Substitutions in a minibinder against a Campylobacter beta-lactamase

The surface that this minibinder covered on a Campylobacter beta-lactamase was built mostly from helices, with nonpolar side chains lying among lysines, arginines and aspartates. The binder, 94 residues long, met it with its first two helices. All structures and changes in binding described here came from computation, and none from measurement.

Target sequence: MNIMKVTALIGACFFIAGCAQASAQKQVESKTLSVSQDSKIEKLDKECKSGIQASCKDLGDYFYDKLDFKTAARAYDYTCAKFQYLPACLRLAYMFESGKGMDKNLEIAKDIYIRACHSGDKESCKKAQNIK

Starting binder: SAKANRLFRAKVFFQVQMIIIQDLIEIAARRVAAAGSEAELEAFFEQFEAFIDDVFEENKDAMFPGDQELYERFRKKAKREMRRKVRKRVKELL

Predicted structure:
Amino acid sequence: MNIMKVTALIGACFFIAGCAQASAQKQVESKTLSVSQDSKIEKLDKECKSGIQASCKDLGDYFYDKLDFKTAARAYDYTCAKFQYLPACLRLAYMFESGKGMDKNLEIAKDIYIRACHSGDKESCKKAQNIK
Amino acid sequence: SAKANRLFRAKVFFQVQMIIIQDLIEIAARRVAAAGSEAELEAFFEQFEAFIDDVFEENKDAMFPGDQELYERFRKKAKREMRRKVRKRVKELL
């Protein structure tokens, strides 16, 4: 088996923590569609690793815009957990609520919105109430 | 409670990881079902588990702050679930 080819297929090697952790992707060949996109990801990754929480979320947004929802979810989850950065937490909640790149999980989505509500985000209070 | 919050964080992380590895599970199962042996399946499991270990270690401080027991519990759970899902999918393909 070549597990590294499998790892490349899910895009996990582009999420900062996953890519750093999955250094086994030394054999993962990046057949990127654009070199300029690689430069943007590299800059955001460096900023995220240096502790810039907005850049960690921007990595998630980048993959989300590319329809790589699994990598986006990993980026948002990491950013939410590491920094308690509400914008990333809410993006993850929306993905669970809507089933974006994943099966819907309304229980997790509601719990995230409840926690955001208690931290002062009034829109999340409304969202939590609308999930049965 | 602080313990309930750590458990919730771990559950979210676990769910995200299980979603991410579903494509890997499908690919591994298809290779084994097509031309694999039990020995090849175990070789896949060893590499797959190494990948899971790498992901958990990189995220340990963020997802399991100060809770080594919870970290080990979910890391082992992820490996068990990965193996179970691969074997189940192989059986479905045969």
């Amino acid at each position: 088996m070549n597990i590294m080819k499998v790892t490349a297929l899910i895009g996990a090697c582009f999420f900062i923590a996953g890519c750093a952790q999955a250094s086994a992707q030394k054999q993962v060949e990046s057949k990127t569609l654009s070199v300029s996109q690689d430069s943007k990801i590299e800059k955001l990754d460096k900023e995220c690793k240096s502790g810039i929480q907005a850049s960690c979320k921007d990595l998630g947004d980048y993959f989300y815009d590319k329809l790589d929802f699994k990598t986006a979810a990993r980026a948002y989850d990491y950013t939410c957990a590491k920094f308690q950065y509400l914008p990333a937490c809410l993006r993850l909640a929306y993905m669970f609520e809507s089933g974006k790149g994943m099966d819907k999980n309304l229980e997790i989505a509601k719990d995230i919105y409840i926690r955001a509500c208690h931290s002062g985000d009034k829109e999340s209070c409304k969202k939590a109430q609308n999930i049965k | 409670s602080a313990k309930a919050n750590r458990l919730f964080r771990a559950k979210v992380f676990f769910q995200v990881q299980m979603i991410i590895i579903q494509d890997l599970i499908e690919i591994a199962a298809r290779r084994v079902a097509a031309a694999g042996s039990e020995a090849e399946l175990e070789a896949f499991f060893e590499q797959f588990e190494a990948f899971i270990d790498d992901v958990f270690e990189e995220n340990k401080d963020a997802m399991f702050p100060g809770d080594q027991e919870l970290y080990e519990r979910f890391r082992k759970k992820a490996k068990r679930e990965m193996r179970r899902k691969v074997r189940k999918r192989v059986k479905e393909l045969l």

Each mutant was made from the running best and compared with it, and a substitution was carried forward only if the mutant ranked higher. All substitutions were in the binder.

V55W, in the second helix, ranked worse than the starting design. The valine had rested against target R74, and the tryptophan did too, but the binder shifted its position, and its Q15 reached target F96. The large ring may have been hard to fit beside the arginine. The starting design remained the running best.

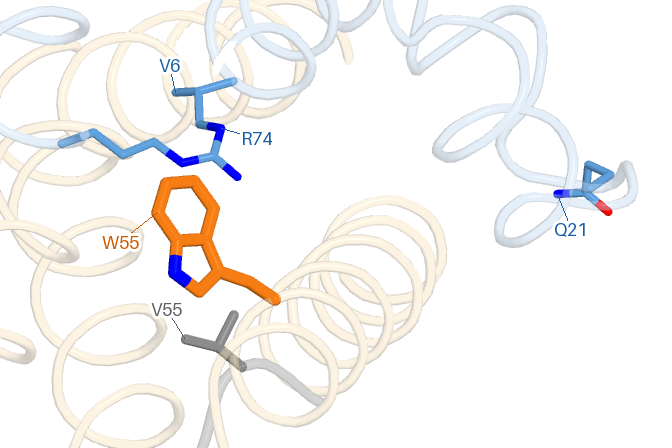
V55W beside target V6, Q21 and R74, with the old side chain in gray, the new one in orange and target residues in blue. Only one of the repeated predictions is pictured each time, with dashes for its possible hydrogen bonds; the description keeps to bonds found in a majority of the models.

N5V, in the first helix, was predicted to bind worse. The asparagine had formed a hydrogen bond with target R115, whereas valine only grazed that residue. Binder Q15 and I19 gained contact with target F96, and binder A62 left target K82. A valine side chain cannot accept a hydrogen bond, which probably contributed to the decline.

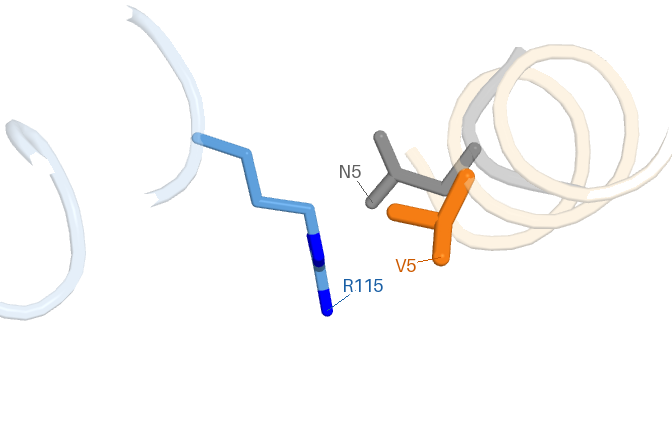
N5V with target R115.

L24A ranked better and became the running best. The leucine, in the first helix, had lain against target I10. Alanine scarcely reached that residue, and the binder settled in a different position. The smaller side chain may have permitted a better fit in this design, although the contacts gave no clear reason for the gain.

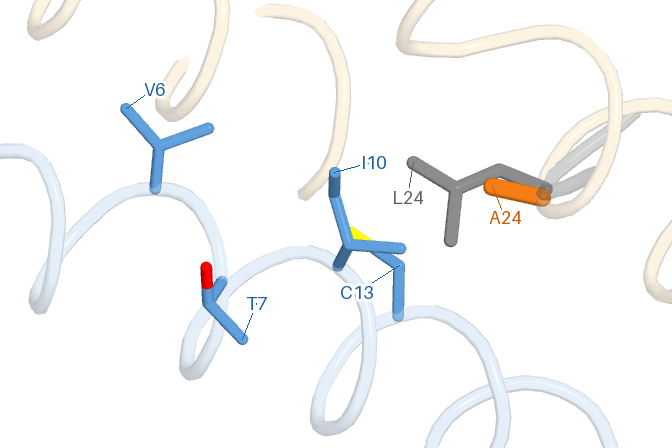
L24A near target V6, T7, I10 and C13.

With R9N, predicted binding was essentially unchanged from that of the L24A design. In the first helix, the arginine had made a salt bridge with target D77 and leaned on target A81. Asparagine kept only the contact with A81, suggesting that the salt bridge was dispensable here. Exposed ion pairs often contribute little, because both charges are already well solvated by water.

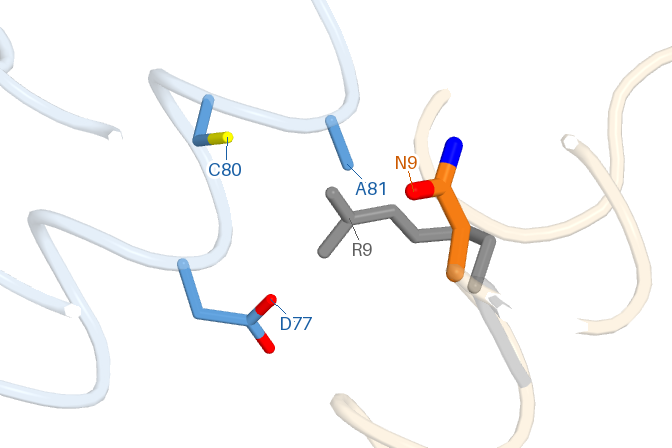
R9N alongside target D77, C80 and A81.

A4Q ranked about level with the running best. Alanine and glutamine alike only brushed target R115. This position, near the beginning of the first helix, lay at the fringe of the interface, and the longer side chain found no new partner there.

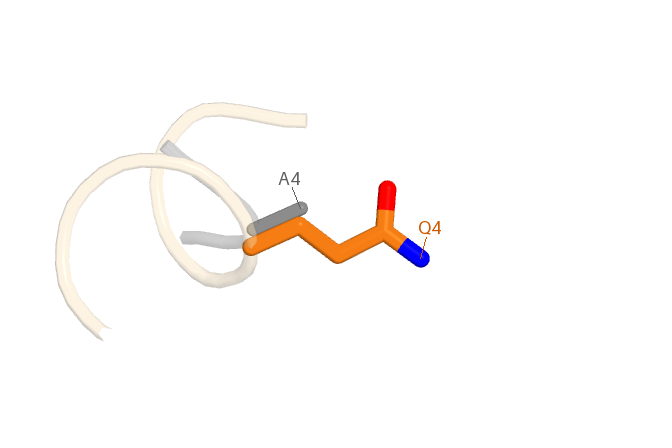
A4Q, with no target residue close enough to be drawn.

N5E was expected to leave affinity much as it was. The hydrogen bond to target R115 gave way to a salt bridge, with the glutamate lying against the arginine, and the binder moved on the target. An acid evidently suited this neighbor, but it offered no clear advantage over the neutral amide, and N5 stayed.

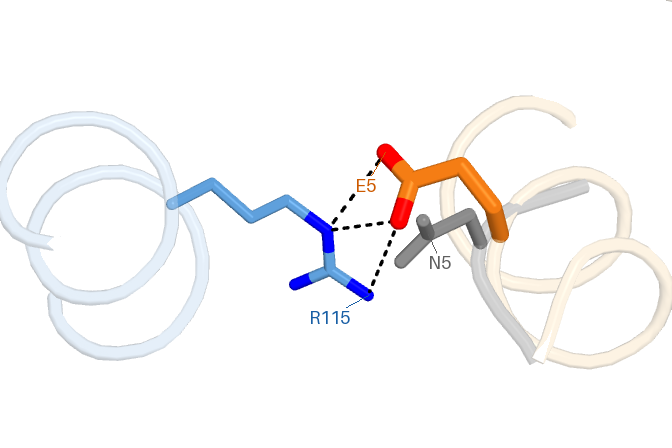
N5E next to target R115.

R9W ranked far lower than the running best. Tryptophan gave up the salt bridge with target D77 and lay against target C80 and A81, and the binder shifted. Because asparagine had lost the same salt bridge without penalty, the bulk and rigidity of the ring were the likelier cause.

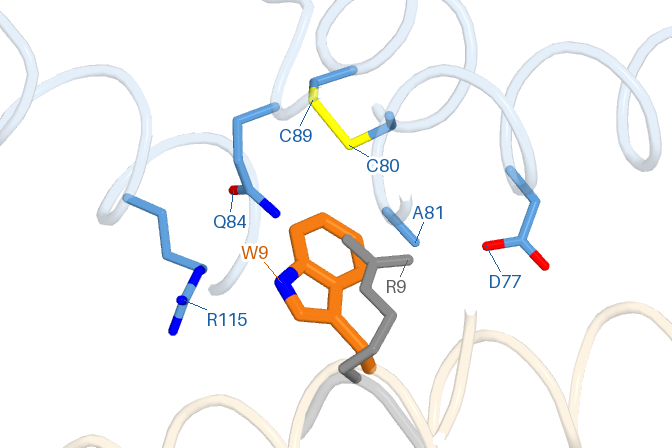
R9W among target residues including D77, C80, A81 and R115.

V12E was predicted to bind far worse. The valine, in the first helix, had sat just within reach of target D77, L92, F96 and I108. The mutant could not be placed on the target with confidence, so its contacts were unknown. A carboxylate was probably ill suited to a largely nonpolar site bordered by another acid.

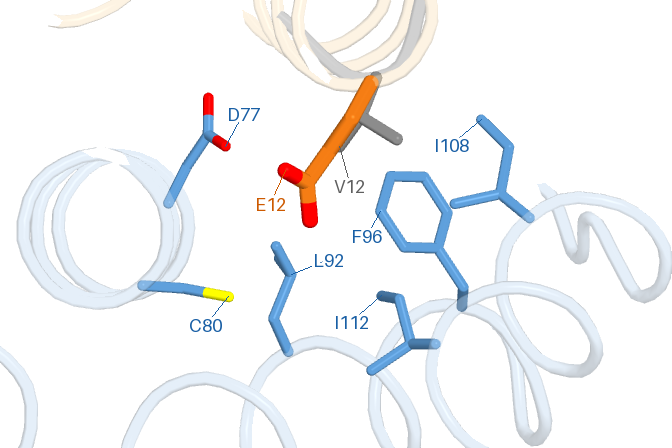
V12E and the target site that includes D77, L92, F96 and I108.

Predicted binding was greatly reduced by N5M. Methionine lay against target R115 without the hydrogen bond that asparagine had made, and the binder changed position. Taken with the valine and glutamate mutants, this suggested that position 5 needed a side-chain oxygen to offer the arginine, and that nonpolar contact was a poor replacement.

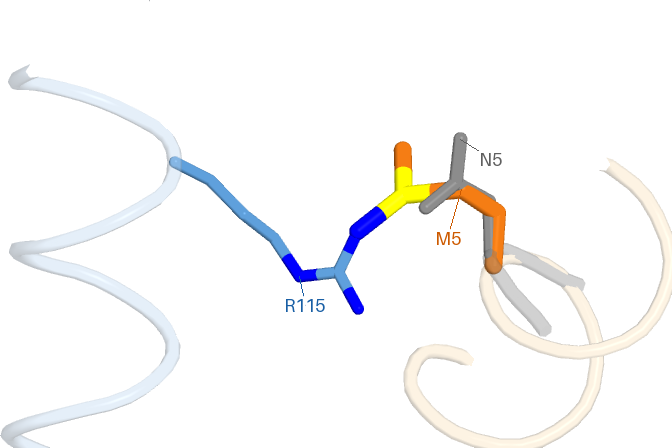
N5M beside target R115.

M63G, in the second helix, ranked far worse. The methionine had stretched across target D77, Y78 and A81, whereas glycine made no consistent contact. The binder shifted, and its D23 came to rest against target K70. The loss of the methionine's broad contact was a likely cause, and glycine, with its flexible backbone, may also have loosened the helix.

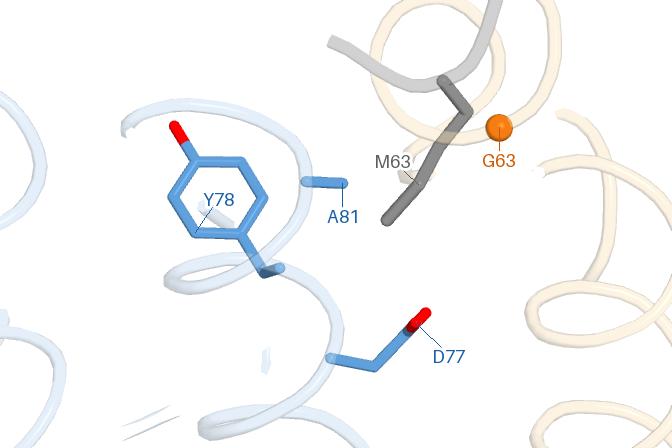
M63G with target D77, Y78 and A81.

V55E was expected to enhance affinity. In the running best, the valine made only glancing contact with target R74, but glutamate formed a salt bridge with it. The binder moved, bringing its Q47 against target F14 and breaking the salt bridge between its D23 and target K70. Since tryptophan had fared worse here, complementary charge seemed more useful than added bulk. L24A+V55E became the running best.

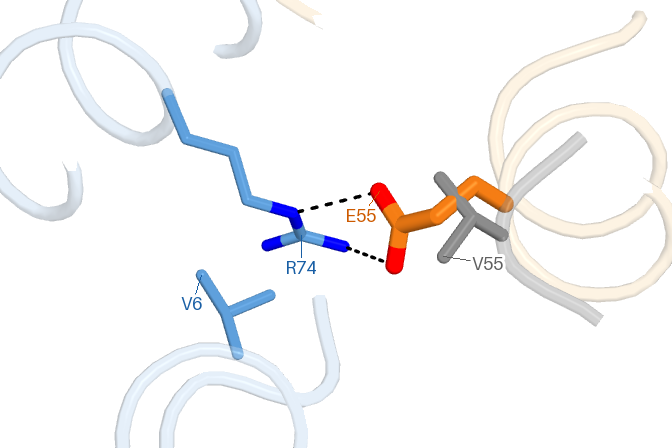
V55E near target V6 and R74.

V12W ranked far below this new running best. The valine's light contacts with target D77, L92, F96 and I108 could not be compared with those of tryptophan, because the mutant had no reliable modelled position on the target. The ring was probably too large for the space. Together with V12E, this pointed to a site that tolerated neither an acid nor great bulk.

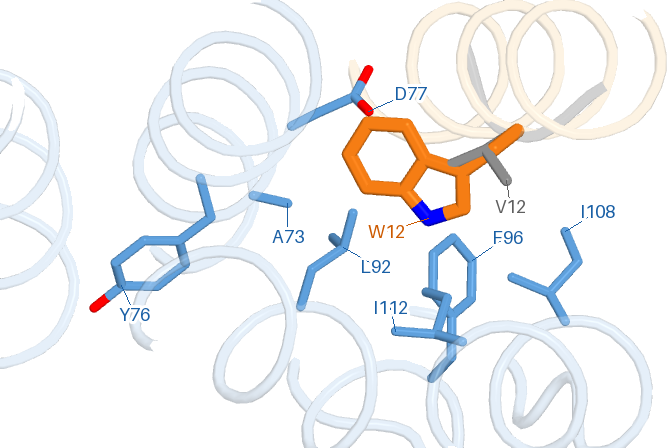
V12W laid onto the earlier design's pose, among target residues including D77, L92, F96 and I108.

D23N made no appreciable difference to predicted binding. The aspartate, in the first helix, was by then only in marginal contact with target K70, and so was the asparagine. Binder I20 lost its contact with K70. With the salt bridge at position 23 already gone, removing the charge presumably cost little. D23 was retained.

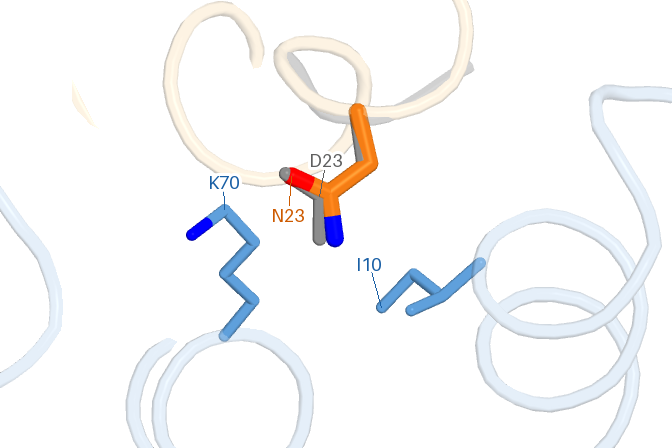
D23N with target I10 and K70.

I20W was expected to reduce affinity. The isoleucine, in the first helix, had touched both target K70 and R74, and tryptophan kept only R74. Binder I19 also parted from target F96, and binder F44 from target F15, while binder V16 met target A73 and binder D23 regained its salt bridge with K70. The ring appeared to rearrange the surrounding interface at a net cost.

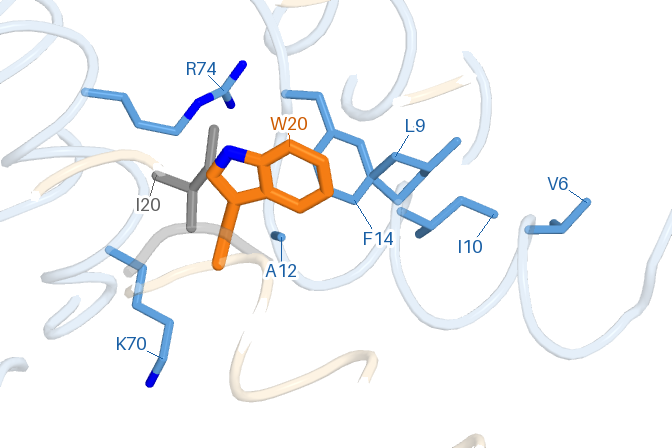
I20W amid target residues including V6, I10, K70 and R74.

A24L, which restored the original leucine, ranked about the same as the running best. Alanine at this stage rested on target F15, whereas leucine reached target L9 and I10. Binder I20 exchanged target K70 for target V6, and binder D23 formed a salt bridge with K70. The earlier advantage of alanine thus seemed to depend on the rest of the design. A24 stayed.

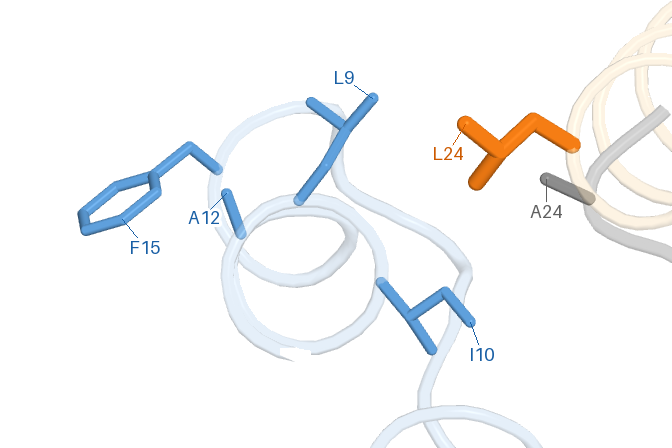
A24L beside target L9, I10, A12 and F15.

Predicted binding was improved by I19G, in the first helix. The isoleucine had lain against target K70, F96 and M102, while glycine formed a hydrogen bond to K70 through its backbone. Elsewhere, binder R9 gained a hydrogen bond to the backbone of target D77, binder V12 closed onto target F96, and binder V16 met target A73, although binder I20 left K70. Removing the side chain may have let the helix sit closer to the target. L24A+V55E+I19G became the running best.

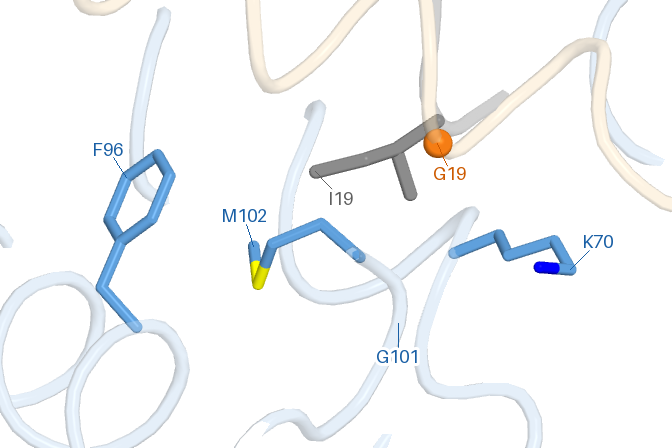
I19G near target K70, F96, G101 and M102.

N5D ranked neither clearly higher nor lower, and was not carried forward. Aspartate replaced the hydrogen bond to target R115 with a salt bridge, and binder F48 lost contact with target F14. As with glutamate, an acid appeared to serve the arginine about as well as the amide did.

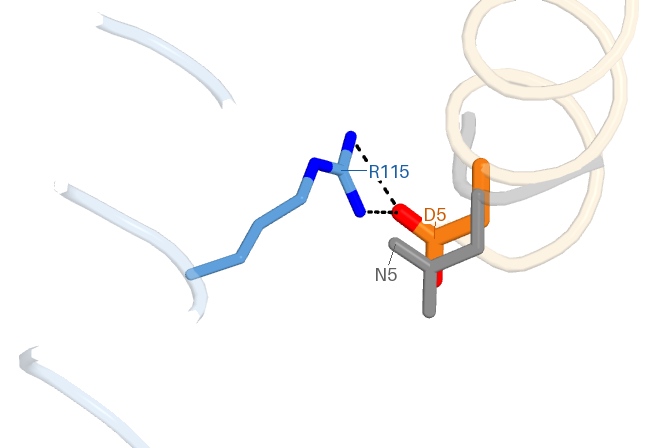
N5D alongside target R115.

R9W, made this time in the L24A+V55E+I19G design, was predicted to bind worse. Tryptophan again lay against target C80 and A81, losing both the salt bridge to target D77 and the hydrogen bond to its backbone. Binder V12 gained contact with target I108, and binder A62 and M63 with target Y78, but binder E58 lost its hydrogen bonds to the backbone of target M1 and N2. The ring seemed a poor fit in both backgrounds, though the penalty was less severe here.

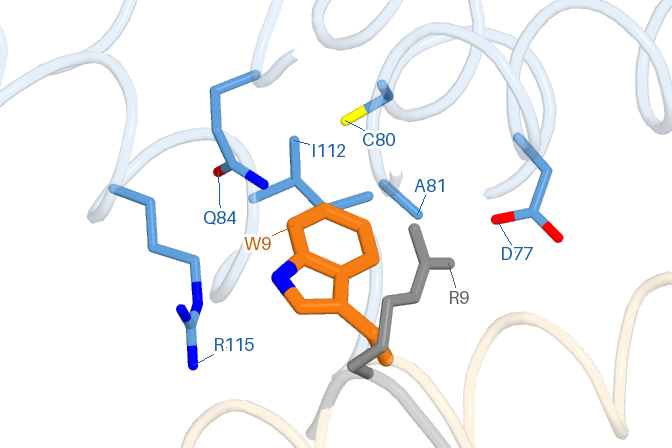
R9W with nearby target residues including D77, C80, A81 and I112.

The best design overall was L24A+V55E+I19G. It ranked far better than the starting design, and its interface was predicted with confidence.

Final binder: SAKANRLFRAKVFFQVQMGIIQDAIEIAARRVAAAGSEAELEAFFEQFEAFIDDEFEENKDAMFPGDQELYERFRKKAKREMRRKVRKRVKELL

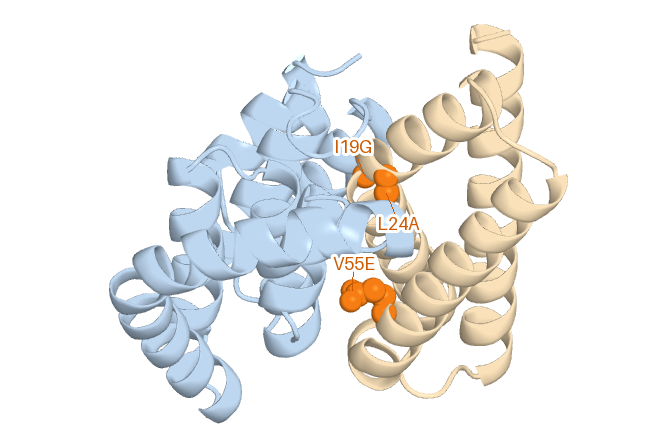
The whole final complex, with the target in pale blue, the binder in pale orange and the side chains that differ from the start as orange spheres.

The predictions favored a binder whose first helix fitted closely against the target. They preferred an amide or acid at position 5 for target R115, a compact nonpolar valine at position 12 against target F96, and isoleucine over tryptophan at position 20. Glycine outranked isoleucine at position 19, where the backbone bonded to target K70, and position 9 accepted arginine or asparagine. Binder F8 covered target D111, I112 and R115, binder Q15 and V16 lay against target F96, and binder Q22 bonded to target K70 and D103, but these positions were not varied.

In the second helix, the predictions favored glutamate at position 55 opposite target R74, and methionine at position 63 over target D77 and A81. Binder Q47, F48 and F51 gathered around target F14, while binder D54 and E58 formed salt bridges with target K5 and R74, respectively, all untested by substitution. Binder positions 4 and 23 tolerated the changes tried, and alanine at position 24 was at least as good as leucine. The changes to avoid, by these predictions, were tryptophan at binder positions 9, 12, 20 and 55, an acid at position 12, a nonpolar side chain at position 5, and removal of the side chain at position 63.